# Substitutions in a minibinder against a histidine kinase/HSP90-like ATPase domain

The target is a histidine kinase/HSP90-like ATPase domain-containing protein from Spirochaetota.

Target sequence: MILKNYQNMLQINYKVREDMDLFKNVKNGFIEMIFGPRWTYIATVRTFLQNFLSITLADNKWADVISMAASELLENAVKYASEEGTKIQVEHKKEDNKLFLHVENFSYQDNIKILQKEIEFITSGDPQEVYLKKMQEAALRTDGGSQLGLARIRYESNASISFDVEGDLVKVTVIFDLK

Starting minibinder sequence: SRDKELFKQIGRAMQDLIARLEEAEETSFDQKGSAKNIQMIHELLKQITDPDDKKRLTEEYEILLKRFEKLKKRYQ

Predicted complex (target, then binder):
Amino acid sequence: MILKNYQNMLQINYKVREDMDLFKNVKNGFIEMIFGPRWTYIATVRTFLQNFLSITLADNKWADVISMAASELLENAVKYASEEGTKIQVEHKKEDNKLFLHVENFSYQDNIKILQKEIEFITSGDPQEVYLKKMQEAALRTDGGSQLGLARIRYESNASISFDVEGDLVKVTVIFDLK
Amino acid sequence: SRDKELFKQIGRAMQDLIARLEEAEETSFDQKGSAKNIQMIHELLKQITDPDDKKRLTEEYEILLKRFEKLKKRYQ
């Protein structure tokens, strides 16, 4: 009788601890937005992220760099998207002192190949060399503005940029080491 | 480092100048704003100490200067 109640108390305590673990994400900042790929949304999303990150990181310079990167990734999504929505995710992993910026969209295969080559180029060597090359191409008008902004961000912030494809789904990730 | 900070400032001014020159080919030429960028890039380039970085940035600057001078003649 008494042992029966004691076992119930232990079971309840275990369940409460599992429910408390559901709130662990409060230590890692997380934003997710889903919307249609429209040019007019880019400025709004950039402004929101700039304001939010200014507060969250207590650092206007990081907020500016990260919101600019978000704008560049959203421009790619609008440019190359087939028809579906865009998903942007911001994840601040405080334990690692890193910020992850993800943008996902569906795209046609030909556009995926173009974007993949562009991203591979801007990640393929010394960040300063790549940035100088992209700037030269823009100065000579040989490149039509492809990814100069991301090349600058990689150089200025030492960000890592990656490209993942699964079927028609494209995901571009920028990782900032906040030090 | 001081050179890295100068490089960032020069790069941002060049990107702004490129955008202005591209706009001038389509709609309108902000000659005054473009000339300000050119003067700022020129002065910042003098402060670069790494000779390889200075040479490479100067080469890009000269390309942009030629585009500016062409536009200036067209808009007399």

All structures and binding effects here are computational predictions, not experimental measurements.

## Trial 1

What happens with R to L at position 56, in the binder's third helix? Computed binding goes down. R56 forms a salt bridge with target E129 and rests against target L132, whereas the leucine variant cannot be placed reliably on the target. Leucine has no charge to pair with E129, which may explain the loss. The start remains the working design.

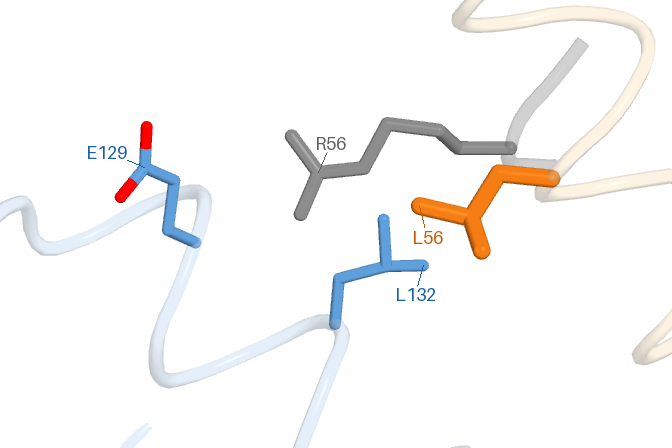
R to L at position 56, with the old side chain gray, the new one orange, and target E129 and L132 blue. Throughout, dashed lines are the polar contacts of just the one model drawn; only those that persist from model to model count as bonds in the text.

## Trial 2

How does G to V at position 11, in the first helix, fare? It is predicted to bind worse, and glycine stays. G11 only grazes target Y131 and M135, and with valine the prediction finds no dependable binding arrangement. Having no side chain, glycine probably lets the helix lie close to these two bulky residues.

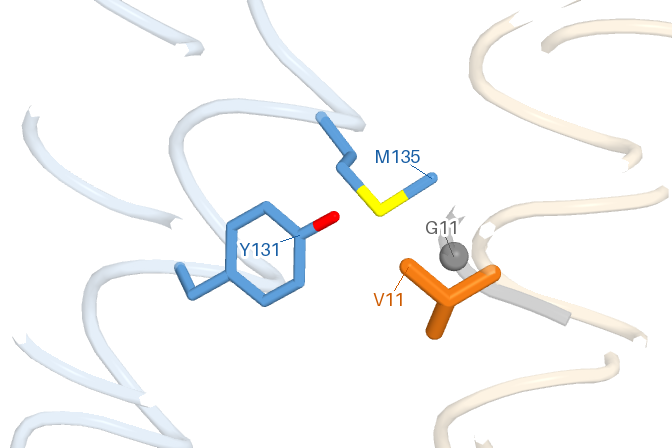
G to V at position 11, beside target Y131 and M135.

## Trial 3

What follows from E to N at position 22, farther along the first helix? The modelled interaction gets much stronger. E22 hardly reaches target A138, while N22 lies against R141 in a target loop and hydrogen bonds to it. Binder I18 also gains contact with target A139.

Glutamate might seem the natural partner for an arginine, but the shorter, neutral amide appears to fit this spot better. N22 joins the working design.

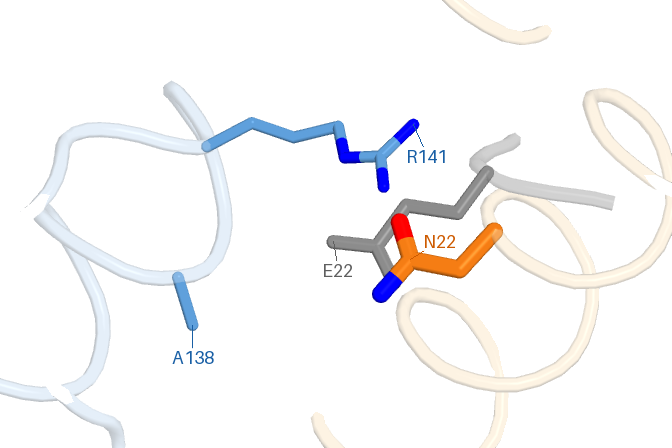
E to N at position 22, with target A138 and R141.

## Trial 4

What does D to L at position 53, in the third helix, do? It comes out ahead in the prediction and is carried forward. D53 hydrogen bonds to target Q128; leucine instead settles against target L132, plausibly extending the hydrophobic cover over that residue.

Other contacts shift too. Binder F7 picks up target M135, and binder N22 and E25 meet target T142, while N22's packing and E25's salt bridge with target R141 are lost.

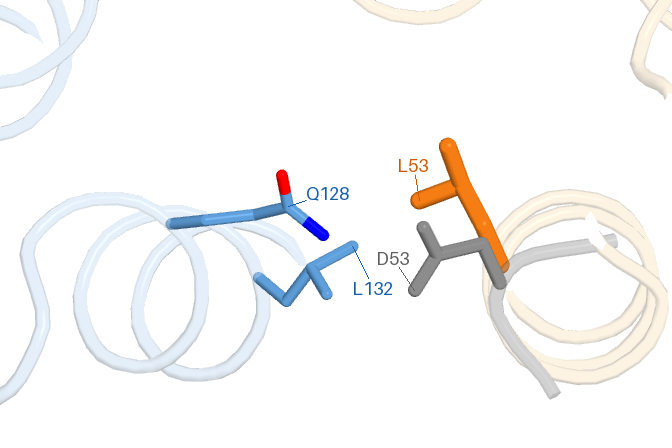
D to L at position 53, near target Q128 and L132.

## Trial 5

How does R to F at position 56 compare with the working design? It is a poorer predicted binder, so arginine stays. The ring keeps contact with target L132 but cannot form the salt bridge to target E129. Binder E25 regains its salt bridge with target R141, yet binder I18 loses target A139. Since both leucine and phenylalanine fall short at position 56, the positive charge seems to matter.

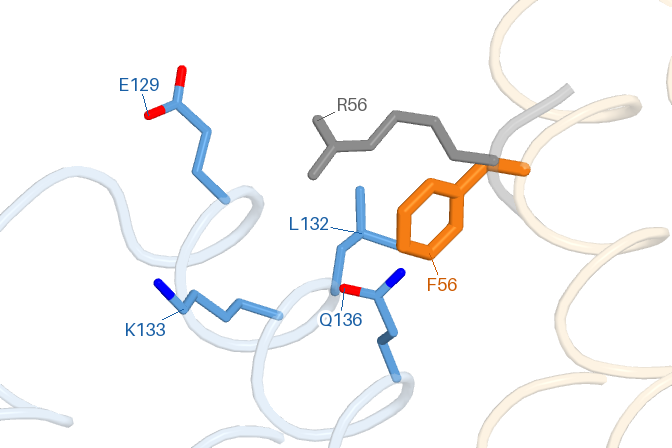
R to F at position 56, among target E129, L132, K133 and Q136.

## Trial 6

What is the effect of R to M at position 67, late in the third helix? Computed binding goes down sharply, and the substitution is dropped. R67 hydrogen bonds to the backbone of target A139 and R141, whereas methionine merely leans on R141. Binder I18 also loses target A139, and binder N22 and E25 lose target T142. A polar interaction may be needed here, where the target's helix gives way to a loop.

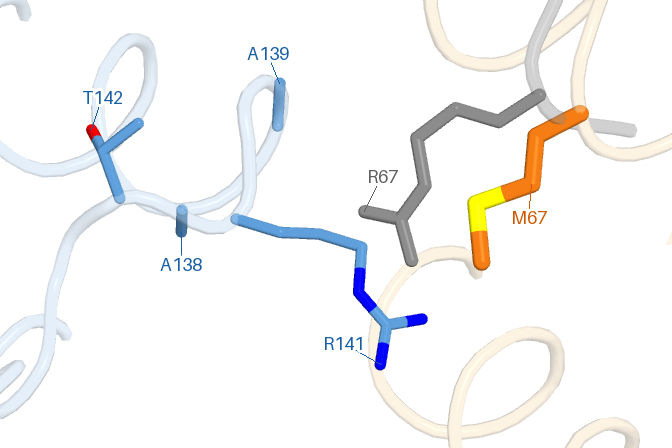
R to M at position 67, with target A138, A139, R141 and T142.

## Trial 7

With N22 and L53 now in the binder, what does G to V at position 11 do? It comes out far behind in the prediction. Glycine still sits at the edge of contact with target Y131 and M135, and valine again yields no trustworthy complex. The substitutions elsewhere apparently make no room for a branched side chain, so G11 is kept.

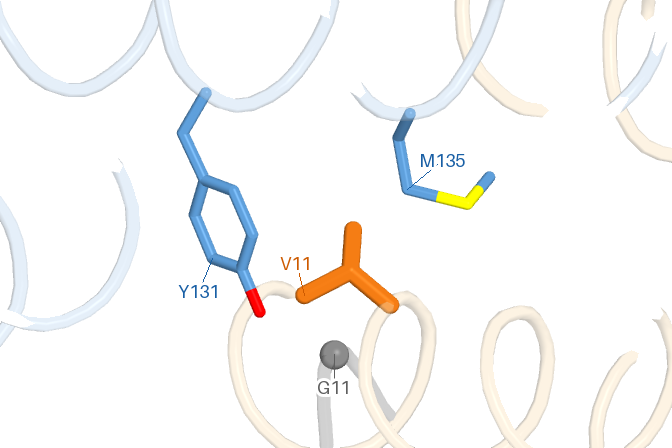
G to V at position 11, next to target Y131 and M135.

## Trial 8

Does reversing a charge in the first helix, E to K at position 25, matter? Computed binding is about the same, and E25 stays. Glutamate rests on target T142, which lysine only brushes. E25 has no salt bridge with target R141 in the current working design, which may be why its charge counts for little.

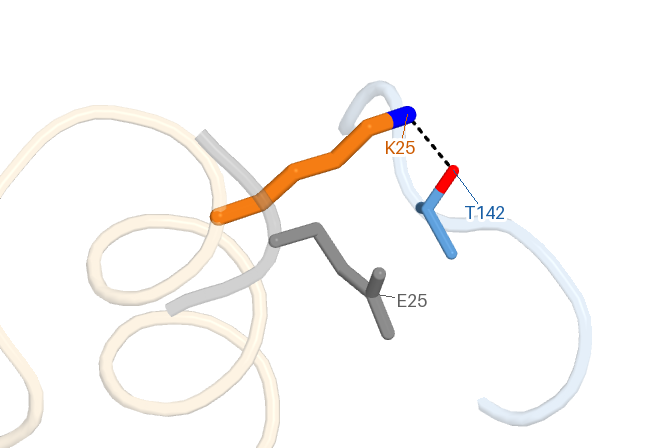
E to K at position 25, beside target T142.

## Trial 9

What comes of N to Y at position 22? The modelled interaction gets weaker, so N22 remains. Asparagine currently sits against target T142; tyrosine spreads across T142, D143 and G144, while binder I18 loses target A139. Touching more of the target is no guarantee of a gain: the large ring may hold the neighbouring stretch of binder helix away.

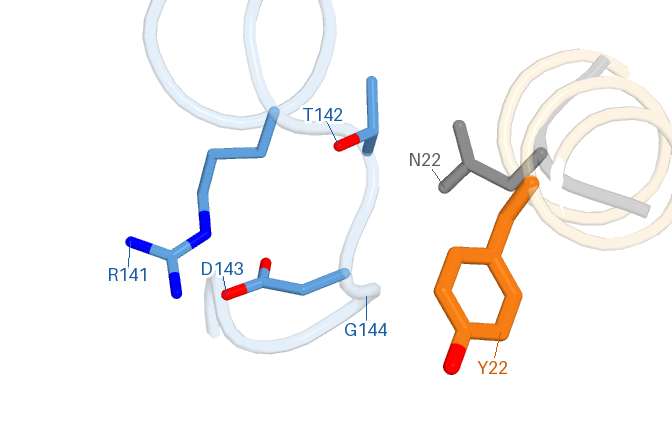
N to Y at position 22, along target R141, T142, D143 and G144.

## Trial 10

How does the design respond to E to I at position 60, in the third helix? It is predicted to bind better, and I60 enters the working design. Glutamate contacts target Q136, while isoleucine reaches both Q136 and M135. Binder K4 gains a hydrogen bond to the backbone of target Y155, although binder R67 loses its bond to the backbone of target R141 and binder E25 leaves target T142.

An uncharged side chain probably suits the surface around M135 because partly burying a carboxylate strips away its water at a cost.

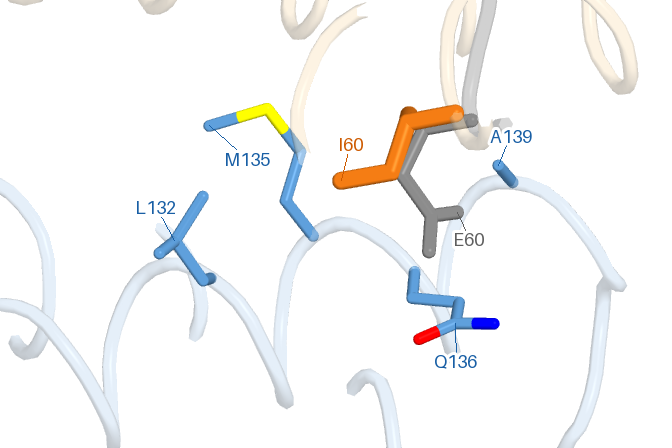
E to I at position 60, facing target L132, M135, Q136 and A139.

## Trial 11

What does shortening a first-helix side chain, Q to S at position 15, change? The prediction is roughly level, and Q15 is retained. Glutamine lies against target L148 and hydrogen bonds to target R152; serine only skims those two and target Y131. Binder K4's hydrogen bond to target Y155 disappears too, suggesting that neither bond contributes much overall.

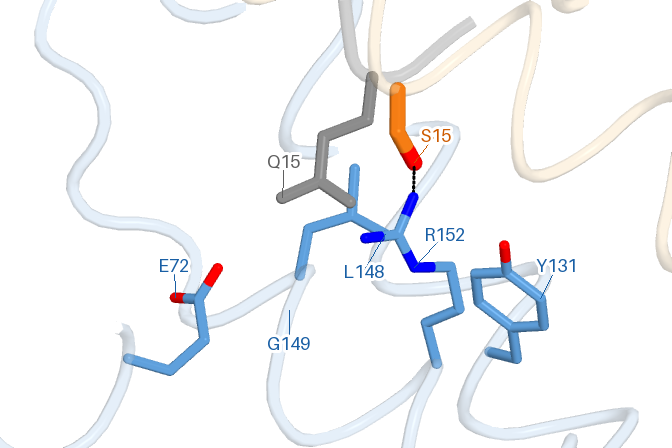
Q to S at position 15, with target Y131, L148 and R152.

## Trial 12

And R to Y at position 12, on the same helix? Predicted binding hardly moves, so R12 stays. Arginine lies against target R152 despite their shared positive charge. Tyrosine removes that pairing but makes only glancing contact with R152. Either the repulsion is mild, or relieving it roughly offsets the lost packing.

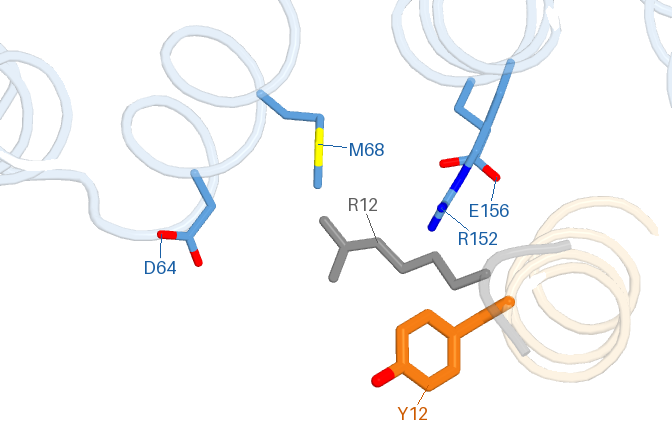
R to Y at position 12, near target D64, M68, R152 and E156.

## Trial 13

Where does G to I at position 11 leave the design? It comes out behind in the prediction, and glycine is kept. Isoleucine presses against target Y131 and M135, which glycine scarcely meets. However, binder K4 loses both its hydrogen bond and its packing with target Y155, and binder K8 loses target E156.

Added bulk may displace the start of the helix, in keeping with the valine trials. The contacts do not explain why the larger isoleucine still gives a defined complex.

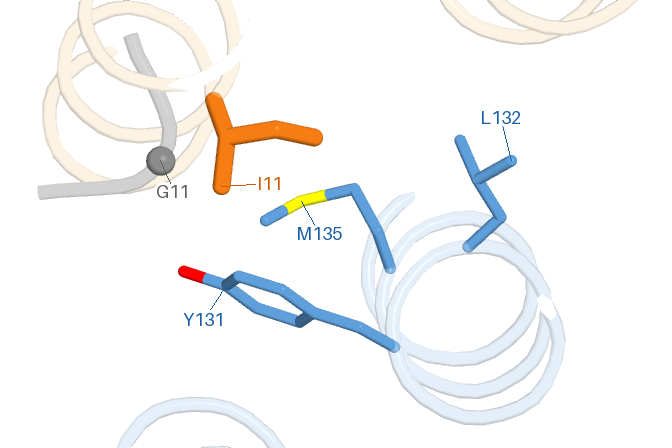
G to I at position 11, beside target Y131, L132 and M135.

## Trial 14

What happens on going from I to A at position 60? The modelled interaction is about as strong as before, and I60 stays. Alanine keeps target Q136 but gives up target M135, which binder L57 now touches, among other shifts. Because so small a residue matches isoleucine, the gain in trial 10 probably owes more to removing glutamate than to adding hydrophobic bulk.

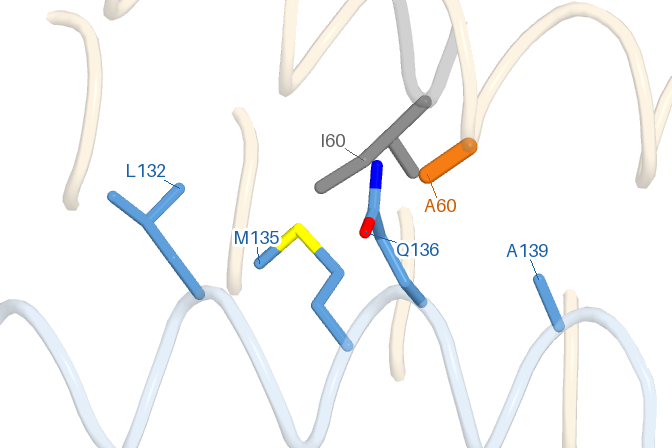
I to A at position 60, with target L132, M135, Q136 and A139.

## Trial 15

How does F to K at position 7, early in the first helix, turn out? It is a far poorer predicted binder, and F7 remains. Phenylalanine nestles among target Q128, Y131, L132 and Y155. Lysine touches and hydrogen bonds to Q128 and Y155 but abandons Y131 and L132. Binder K4 also loses target Y155, and binder L53 loses target L132. The new hydrogen bonds apparently cannot replace a ring in this largely aromatic, hydrophobic patch.

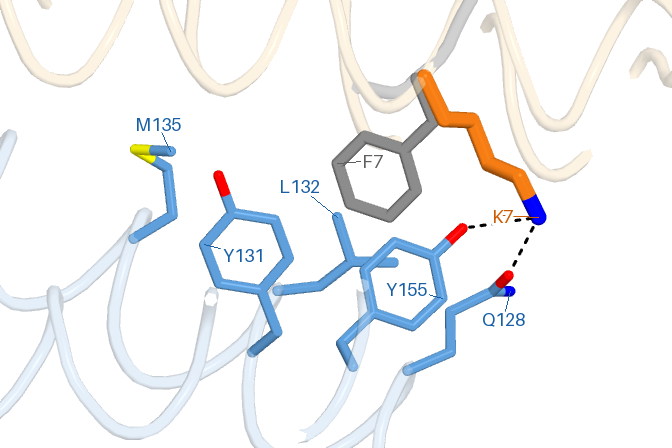
F to K at position 7, among target Q128, Y131, L132 and Y155.

## Trial 16

Does moving a side-chain branch, I to L at position 18 in the first helix, make a difference? Computed binding is essentially unchanged, so I18 stays. Isoleucine covers target A138 and A139; leucine keeps only A138, and binder K4's hydrogen bond to target Y155 is lost. This small nonpolar surface seems to accept either shape.

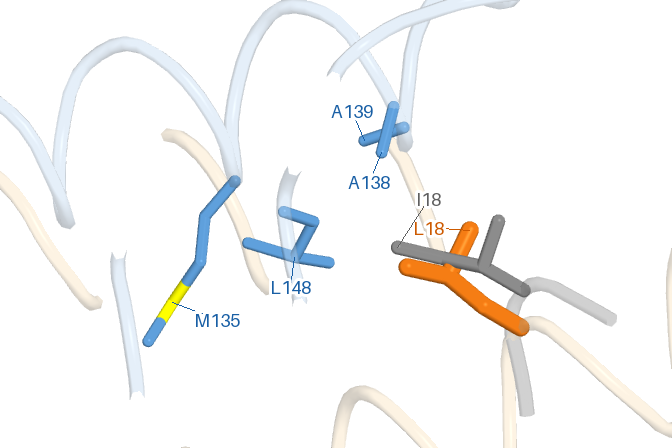
I to L at position 18, near target M135, A138, A139 and L148.

## Trial 17

What results from the charge reversal R to D at position 67? It is predicted to bind about equally well, and R67 is kept. Arginine hydrogen bonds to the backbone of target A139 but lies against the similarly charged target R141. Aspartate trades those contacts for a salt bridge with R141. Set beside the methionine result, this suggests that either charge can serve if it finds a polar partner.

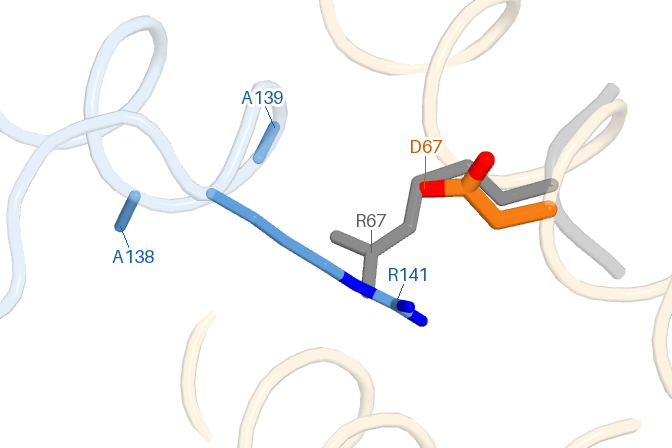
R to D at position 67, with target A138, A139 and R141.

## The final design

The best design overall is the working design from trial 10. It combines E to N at position 22, D to L at position 53 and E to I at position 60, and is predicted to bind far better than the start, with a confidently modelled interface.

Final sequence: SRDKELFKQIGRAMQDLIARLNEAEETSFDQKGSAKNIQMIHELLKQITDPDLKKRLTEIYEILLKRFEKLKKRYQ

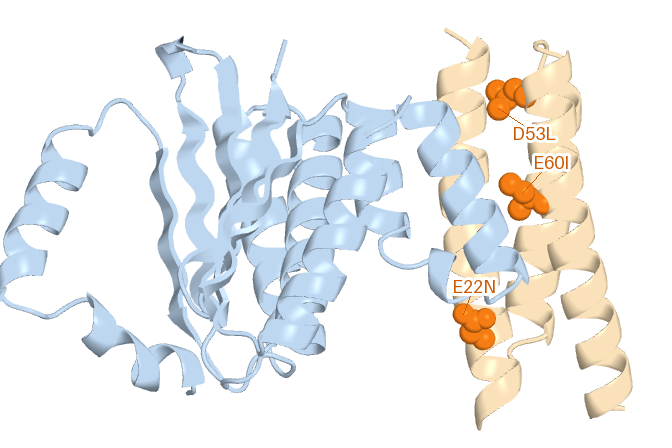
The whole final complex, with the target pale blue, the binder pale orange, and side chains that differ from the start as orange spheres.

## What this target wants from a binder

The predictions favor two helices that cover the target's nonpolar stretch from Y131 to A139. On the binder, that means phenylalanine at position 7, glycine at 11 for close approach, isoleucine or leucine at 18, leucine at 53, and a nonpolar residue, large or small, at 60. Binder M14, L57, I63 and L64 also line this surface, though no trial varies them.

Around that core, the predictions favor binder R56 opposite target E129, a compact neutral amide at binder position 22 near target R141, and arginine or aspartate at binder position 67. Binder positions 12, 15 and 25 each tolerate the one alternative tried.

The binder choices to avoid, by these predictions, are lysine at 7, branched side chains at 11, tyrosine at 22, acidic residues at 22, 53 and 60, and hydrophobic replacements at 56 and 67.